Reshaping a nanobody against the ribosomal silencing factor RsfS

RsfS is a bacterial protein that keeps the two ribosomal subunits from joining. The target here came from Atribacterota, and its sequence may cover just one domain.

Target sequence: MYLKSNAKKIAIFFAQALEEKKAKDIVILDIKRISIIADYFIISTAQSTTHLKTLSNTIIKKLKESNINRNLIYEGNANTGWVLLDCGDVVIHLFSEEKRNYYHLEYIWQEAKKITAW

The binder was a nanobody of 121 residues.

Starting sequence: QVQLVESGGGLVQAGGSLRLSCAASGFTFPPLSLYWYRQAPGKEREWVAAIDLRTGKLRYADSVKGRFTISRDNAKNTVYLQMNSLKPEDTAVYYCNVFHRDGGPDYYEYWGQGTQVTVSA

Here is the predicted structure of the unmutated complex.
């Protein structure tokens, strides 16, 4: 599937991929009216280090296989409980349960609209 | 320590120009974005202009579009706001605001002290 131009559709596509891989507490935040740094954040929880690696690899694989015209910047480390996958206008934060509860990233972005249907 | 220092404010007649500077220092990691805000006495702070420091993407508030321009000098870690065709309603304290991640998932904002711009009729 070629997802050339629509950041919302790309964010939903990634959220669906995470859901297929049993990621927990998937949240899509629309931040384009709040910040210049991205259009959408995806935040999700992995249940183990191995699961976090699987989720990270799933996103990387989907980006390549679907010919999504976005560059990827990878930060963090699954072993530390946090990985960032930055696709420019779509930014994905993957956490262990412990780090998800510690950082509470949604509070910083609490004015953002959540996308509730995908 | 992270520091943001605005400069370039002053008194100018309507129709005139000023260039504001925001010099940034002390960041361990490059900042993500820089915003210019302004606040007139008794009014809420309002957004004026923004730059995504990773991509160079720019945005301007409608009230300043066509009159104000952001530029930057990466060698000096400085962002500029060129203000042309100034109006009395542009009178305010101008602040730069930097948005940043410091190697982890937390996002931080930093504010400068502000620089006064006064536009006389």
């Amino acid at each position: 599937m070629y997802l050339k131009s629509n950041a919302k559709k790309i964010a939903i596509f990634f959220a669906q991929a995470l859901e297929e891989k049993k990621a927990k507490d998937i949240v899509i935040l629309d931040i384009k009216r709040i910040s210049i740094i991205a259009d959408y954040f995806i935040i999700s929880t992995a249940q183990s280090t191995t699961h976090l690696k699987t989720l990270s690899n799933t996103i990387i694989k989907k980006l390549k296989e679907s010919n999504i015209n976005r560059n990827l910047i990878y930060e963090g480390n699954a072993n530390t409980g946090w990985v960032l996958l930055d696709c420019g206008d779509v930014v994905i934060h993957l956490f262990s349960e412990e780090k998800r509860n510690y950082y509470h990233l949604e509070y910083i972005w609490q004015e953002a609209k959540k996308i509730t249907a995908w | 320590q992270v520091q943001l220092v605005e400069s370039g404010g002053g008194l100018v007649q309507a129709g005139g120009s000023l260039r504001l500077s925001c010099a940034a220092s002390g960041f361990t990691f490059p900042p993500l974005s820089l915003y210019w805000y302004r606040q007139a006495p008794g009014k809420e702070r309002e957004w004026v202009a923004a730059i995504d420091l990773r991509t160079g993407k720019l945005r301007y508030a409608d009230s300043v579009k066509g009159r104000f321009t952001i530029s930057r000098d990466n060698a000096k870690n400085t962002v500029y706001l060129q203000m042309n065709s100034l109006k009395p309603e542009d009178t305010a304290v101008y602040y730069c605001n930097v948005f940043h991640r410091d190697g982890g998932p937390d996002y931080y904002e930093y504010w400068g002290q502000g620089t006064q711009v006064t536009v006389s009729a």

Residues are numbered sequentially along each chain, not by an antibody scheme. The site on the target included a loop carrying Ile36 and Ile37, strands bearing Phe41, Trp82, His93 and Phe95, and helical residues Tyr103, Leu105 and Trp109. Acidic residues, including Asp39, Glu75, Asp86 and Asp89, also lay there. Every structure and outcome below was computed, not measured. Each mutant was built on and compared with the baseline, the best design up to that point, and all substitutions were in the nanobody.

The first mutant was Tyr35→Ala/Asp52→Ile/Pro105→Leu, and its predicted binding was far weaker. In the baseline, Tyr35 in CDR1 hydrogen-bonded to the backbone of target Ile36, Asp52 in CDR2 rested against that isoleucine, and Pro105 in CDR3 lay on target Trp82, Phe95 and Tyr103. The mutant had no reliable pose, so no single substitution could be blamed.

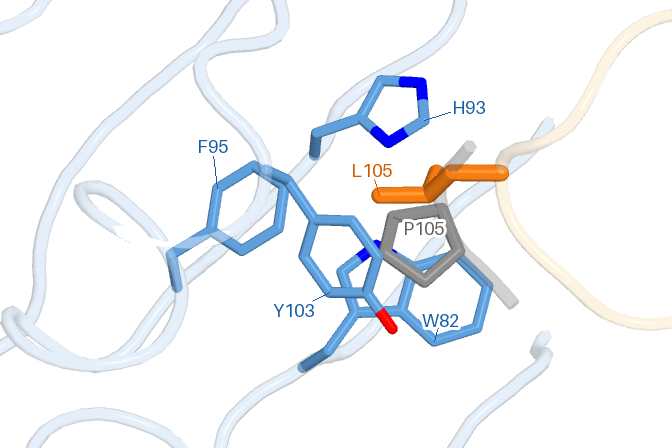
Pro105→Leu near target Trp82, His93, Phe95 and Tyr103, with the old side chain gray, the new one orange and the target's residues blue. Here and below, any dashes link polar atoms that lie close in one sampled model; the description keeps to bonds found in a majority of the models.

With Phe29→Gly/Ser33→Ala/Leu58→Thr, computed binding went down sharply. Phe29 in CDR1 had made no lasting target contact, while Ser33 in CDR1 and Leu58 in CDR2 had only grazed the target's Ile36 loop. Those contacts did not explain why the model could no longer place the binder, though losing large hydrophobic side chains might have loosened the nanobody itself.

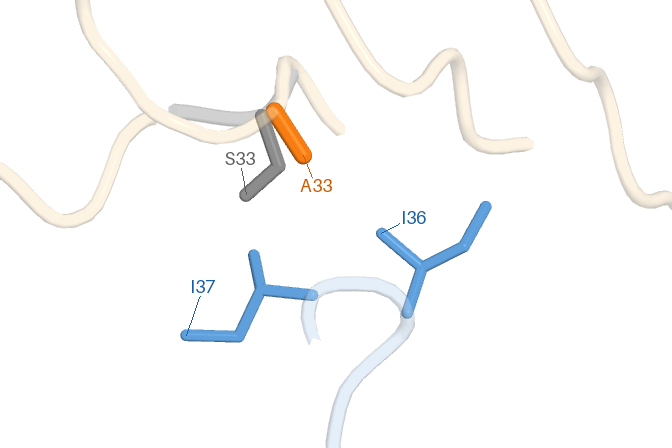
Ser33→Ala, laid onto the baseline pose, beside target Ile36 and Ile37.

Tyr35→Gln/Ala50→Phe/Pro105→Trp was much less likely to bind, by the model. Ala50 in CDR2 had sat against target Ile36, and Pro105 against the target's aromatic rings. Large replacements may have crowded both spots, but Tyr35 changed too, and no trustworthy complex emerged.

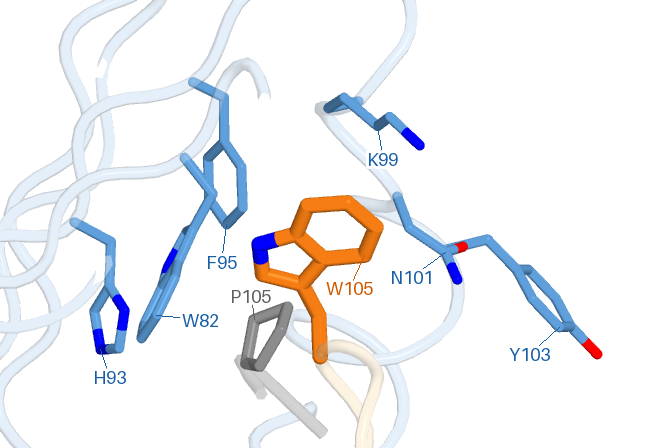
Pro105→Trp with target Trp82, His93, Phe95 and Tyr103.

Predicted affinity decreased greatly with Ser33→Asn/Asp52→Asn/Phe99→Leu. Phe99 in CDR3 had leaned on target Ile37 and Trp109, and the other two positions faced the Ile36 loop. These were chemically modest changes, and without a dependable pose the cause stayed unclear.

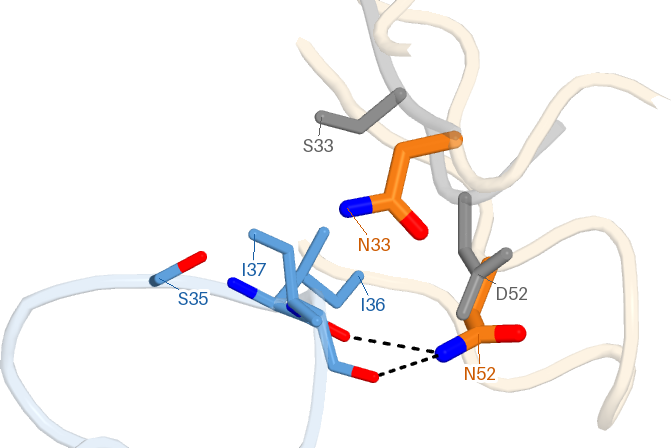
Asp52→Asn and Ser33→Asn beside target Ser35, Ile36 and Ile37.

Ile51→Leu/Asp52→Tyr/Tyr107→Glu was far inferior by the score, and its placement was uncertain. Ile51 in CDR2 had only brushed target Ile36, but Tyr107 in CDR3 had nestled among target Ile37, Phe41, His93, Leu105 and Trp109, hydrogen-bonding to the histidine. A charge in that largely hydrophobic pocket was a plausible culprit, although the other substitutions could have contributed.

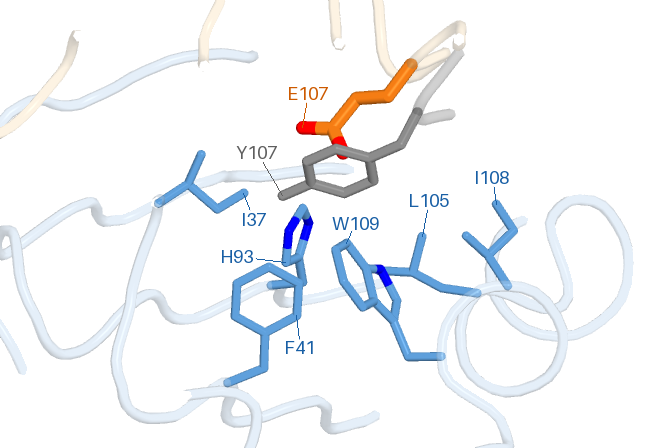
Tyr107→Glu, overlaid on the baseline pose, among target Ile37, Phe41, His93, Leu105 and Trp109.

Gly104→Met alone made predicted binding much weaker. This CDR3 glycine had lightly touched target Trp82, and with methionine the model found no convincing pose. Glycine permits backbone angles that other residues resist, so the loop may have needed that freedom, or simply lacked room.

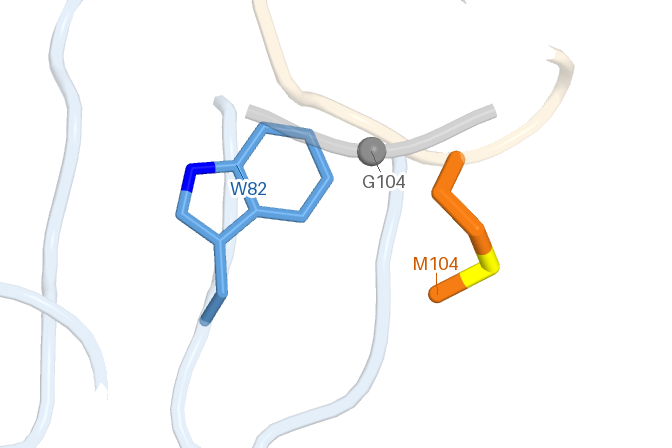
Gly104→Met next to target Trp82.

For Tyr35→Phe/Ile51→Phe/Arg101→Ile, computed binding fell steeply. The substitutions removed the hydroxyl that had bonded to target Ile36, enlarged position 51, and took away a salt bridge between Arg101 in CDR3 and target Glu75. With no settled pose, their effects could not be separated.

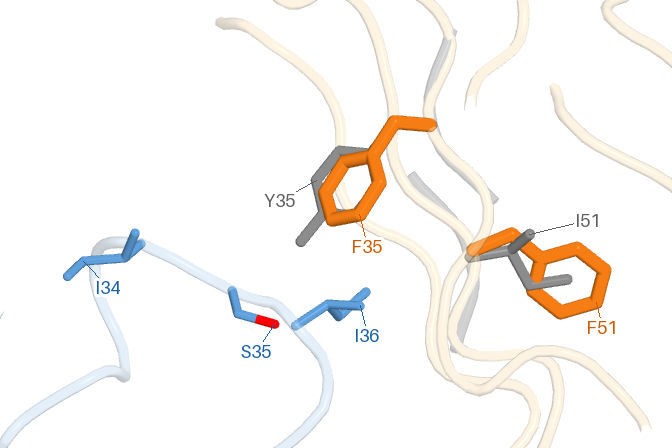
Tyr35→Phe and Ile51→Phe, placed on the baseline pose, near target Ile34, Ser35 and Ile36.

With Asp52→Asn/Leu58→Ile/Tyr108→Lys, predicted affinity increased, and this mutant became the baseline. Asn52 still rested on target Ile36 and now hydrogen-bonded to the backbone of both Ile36 and Ile37. An amide can donate hydrogen bonds where a carboxylate cannot, which may have helped, though the substitution was never tested alone and had appeared in an earlier, poorly scoring mutant. Neither Ile58 nor Lys108 in CDR3 held a steady target contact. Elsewhere, binder Arg54 gave up its backbone bond to target Ile37 and settled against Ile73, binder Arg101 reached target Leu84, and binder Leu32 eased off target Ile37.

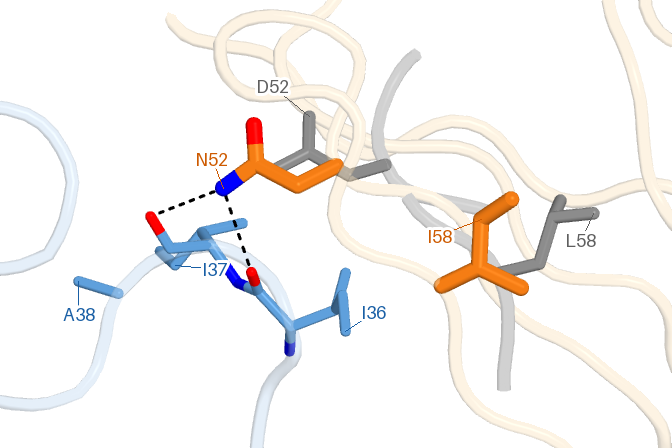
Asp52→Asn and Leu58→Ile with target Ile36, Ile37 and Ala38.

Pro105→Glu left the nanobody far less likely to bind, by the model, with no credible pose. Proline had offered a compact, rigid, nonpolar ring to target Trp82, Phe95 and Tyr103. Leucine and tryptophan had also fared badly here, albeit alongside other changes, suggesting that proline's shape mattered beyond its lack of charge.

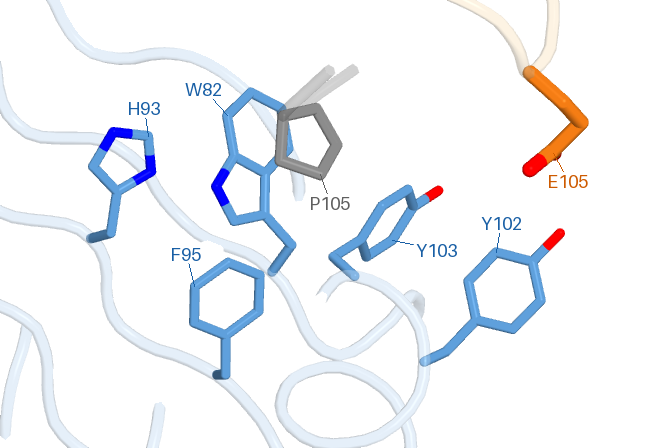
Pro105→Glu, laid onto the baseline pose, facing target Trp82, His93, Phe95 and Tyr103.

Arg59→Ser left computed binding about the same and was not kept. Arg59 in CDR2 had hydrogen-bonded to the backbone of target Lys32 and lain against Ile36, which serine only skimmed. Those arginine contacts were apparently dispensable.

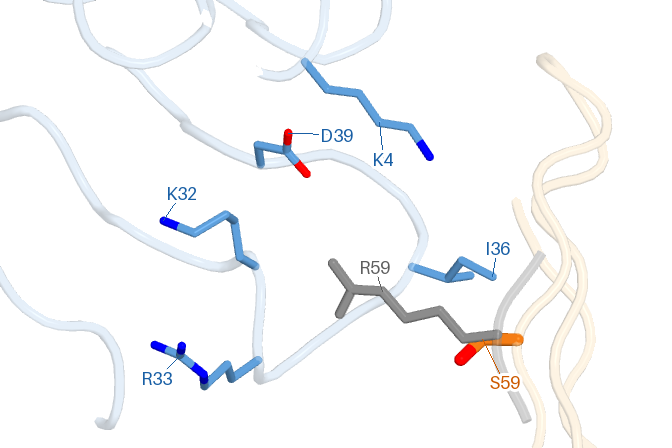
Arg59→Ser near target Lys32, Ile36 and Asp39.

Predicted binding was far weaker for Ser33→Arg/Ala50→Pro/Lys57→Arg, which the model could not place with confidence. Lys57 in CDR2 had touched target Ile36 and formed salt bridges with Asp39 and Asp89. Arginine preserved that charge, so bulk at position 33 or a backbone-constraining proline at 50 seemed likelier causes, though neither was isolated.

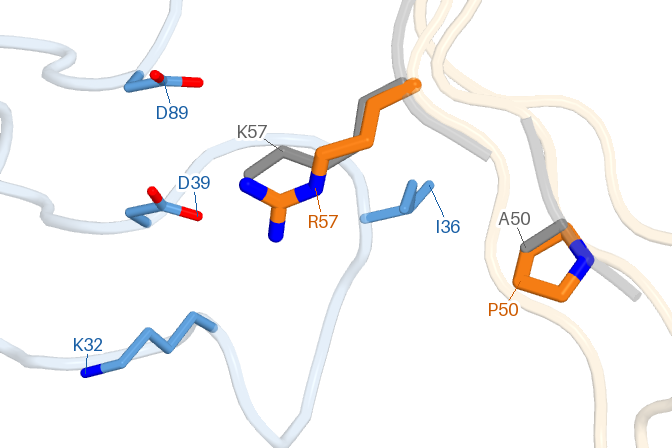
Lys57→Arg and Ala50→Pro, overlaid on the baseline pose, with target Lys32, Ile36, Asp39 and Asp89.

Leu32→Phe was inferior by the score. The CDR1 leucine had just reached target Ile37, whereas phenylalanine made no lasting contact. Binder Asn52 also stopped packing against target Ile36, and binder Tyr107 lost both its packing and its hydrogen bond with target His93. The larger ring may have shifted neighboring loops.

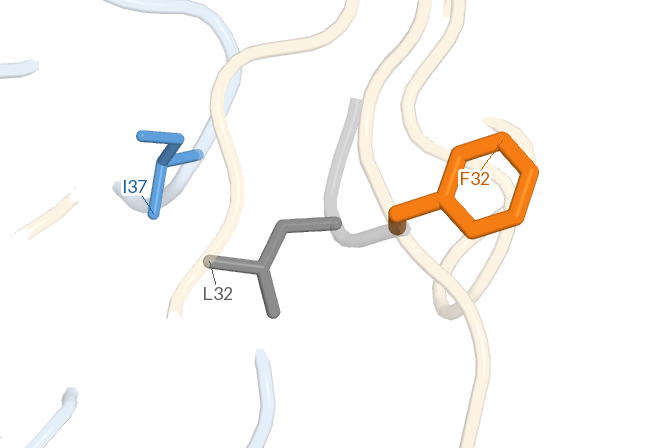
Leu32→Phe beside target Ile37.

With Phe99→Ile, computed binding went up greatly, making this the new baseline. The phenylalanine had pressed on target Ile37 and Trp109, yet isoleucine showed no steady contact in this comparison, and binder Arg101 left target Leu84. The contacts did not account for the gain. Perhaps a smaller, beta-branched residue supported CDR3 better; leucine had been tried only in combination.

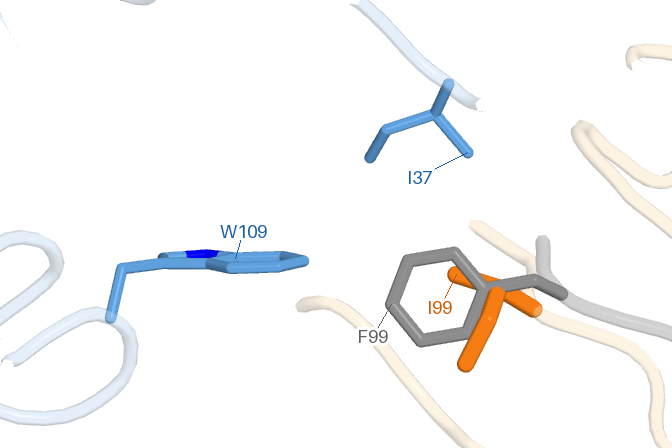
Phe99→Ile with target Ile37 and Trp109.

Predicted affinity decreased sharply with Leu32→Met. Like leucine, methionine only grazed target Ile37, though it also brushed Asp86, and binder Tyr35 gained a hydrogen bond to target Ser35. Nothing in these contacts explained the drop. Taken with the phenylalanine result, it hinted that leucine's shape suited CDR1.

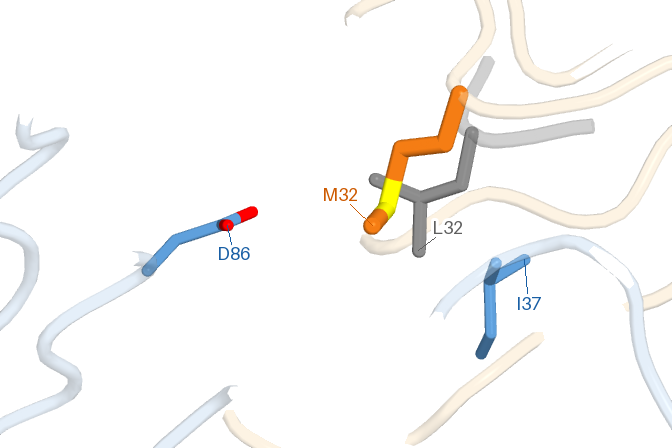
Leu32→Met near target Ile37 and Asp86.

Tyr35→Val gave stronger predicted binding and was carried forward. Tyrosine's packing and backbone hydrogen bond with target Ile36 gave way to a light touch, while binder Lys57 picked up a salt bridge to target Asp89, a contact also seen in an earlier baseline. Valine may have let the surfaces settle together better. Alanine, glutamine and phenylalanine had appeared here only in poorly scoring combinations, so their individual merits remained unknown.

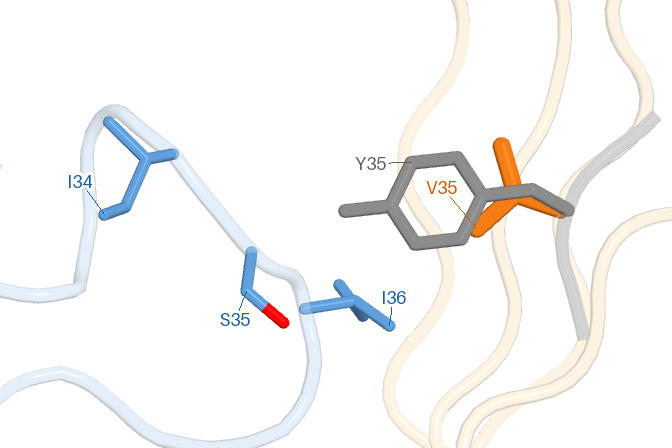
Tyr35→Val beside target Ile34, Ser35 and Ile36.

Arg59→Trp made the design less likely to bind, by the model. Tryptophan still lay on target Ile36 but lost arginine's backbone bond to Lys32 and its salt bridge with Asp39. Binder Ser33 and Thr55 gained contacts with target Ile36 and Gly88, respectively, while binder Asn52 and Lys57 lost their packing on Ile36, and Lys57 its bridge to target Asp39. Since serine had been tolerated, disruptive bulk seemed a better explanation than lost charge.

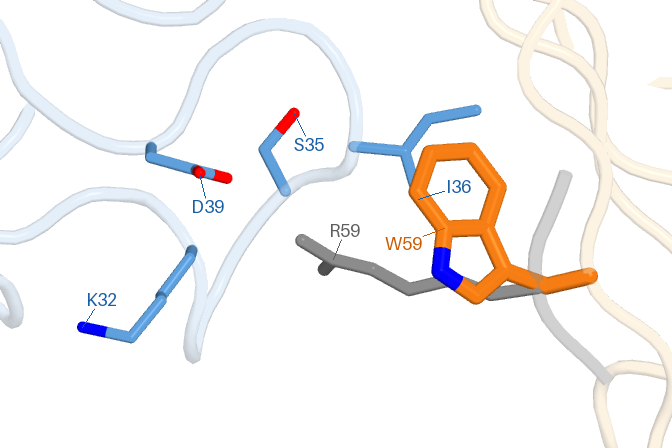
Arg59→Trp with target Lys32, Ser35, Ile36 and Asp39.

Computed binding went down with Ser33→Gly/Arg54→Met/Gly104→Arg. Arg54 in CDR2 had paired with target Asp86 and rested on Ile73; methionine lost the salt bridge and scarcely reached Ile73. Gly33 still skimmed the target's Ile36 loop, and Arg104 brushed target Trp82 and Tyr103. Binder Arg101 took up target Asp86 and Leu84, and binder Thr55 met target Gly88, but Asn52 and Lys57 lost their packing on target Ile36, and Lys57 its bridge to target Asp89. The lost charge at 54 and the lost glycine at 104 were both plausible causes.

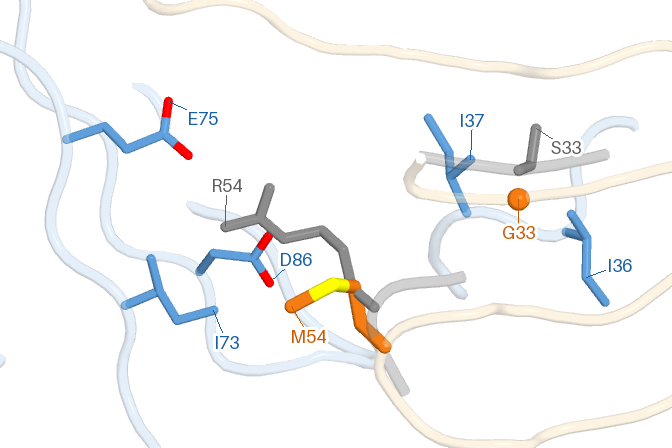
Arg54→Met and Ser33→Gly with target Ile36, Ile37, Ile73, Glu75 and Asp86.

The best design overall carried Tyr35→Val/Asp52→Asn/Leu58→Ile/Phe99→Ile/Tyr108→Lys. Its predicted binding was far stronger than the starting design's, and its interface was modelled with confidence. In that model, binder Ile99 did rest against target Ile37.

Final sequence: QVQLVESGGGLVQAGGSLRLSCAASGFTFPPLSLVWYRQAPGKEREWVAAINLRTGKIRYADSVKGRFTISRDNAKNTVYLQMNSLKPEDTAVYYCNVIHRDGGPDYKEYWGQGTQVTVSA

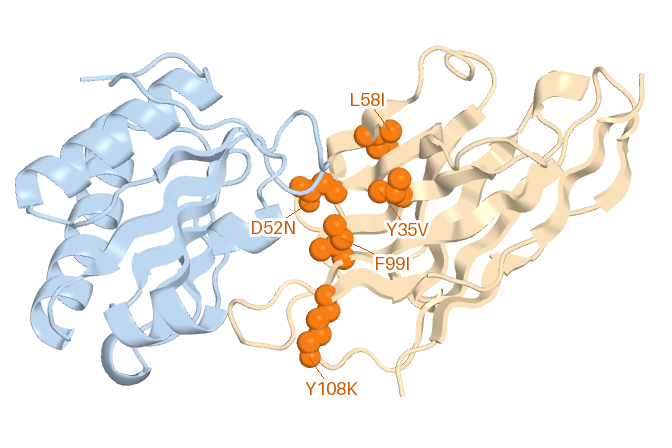
The whole final complex, with the target pale blue, the binder pale orange and the side chains that differ from the start as orange spheres.

The predictions favored a binder that surrounded target Ile36 and Ile37, with a small Ala50 alongside and an amide at 52 bonding to their backbone. In CDR3, they favored Pro105 on the target's Trp82, Phe95 and Tyr103, Asp106 against Tyr103, and an aromatic hydrogen-bonding Tyr107 in the pocket around target His93. Positive side chains complemented the target's acids: Arg54 met Asp86, Lys57 met Asp39 and Asp89, and Arg101 met Glu75, while Arg59 appeared optional.

The clearest single-substitution gains came from replacing aromatics at binder positions 35 and 99 with beta-branched valine and isoleucine. The predictions argued for keeping Leu32 and Gly104, and for avoiding bulk at 59 and negative charge at 105 and probably 107. Against this target, they often rewarded a compact fit over a larger side chain.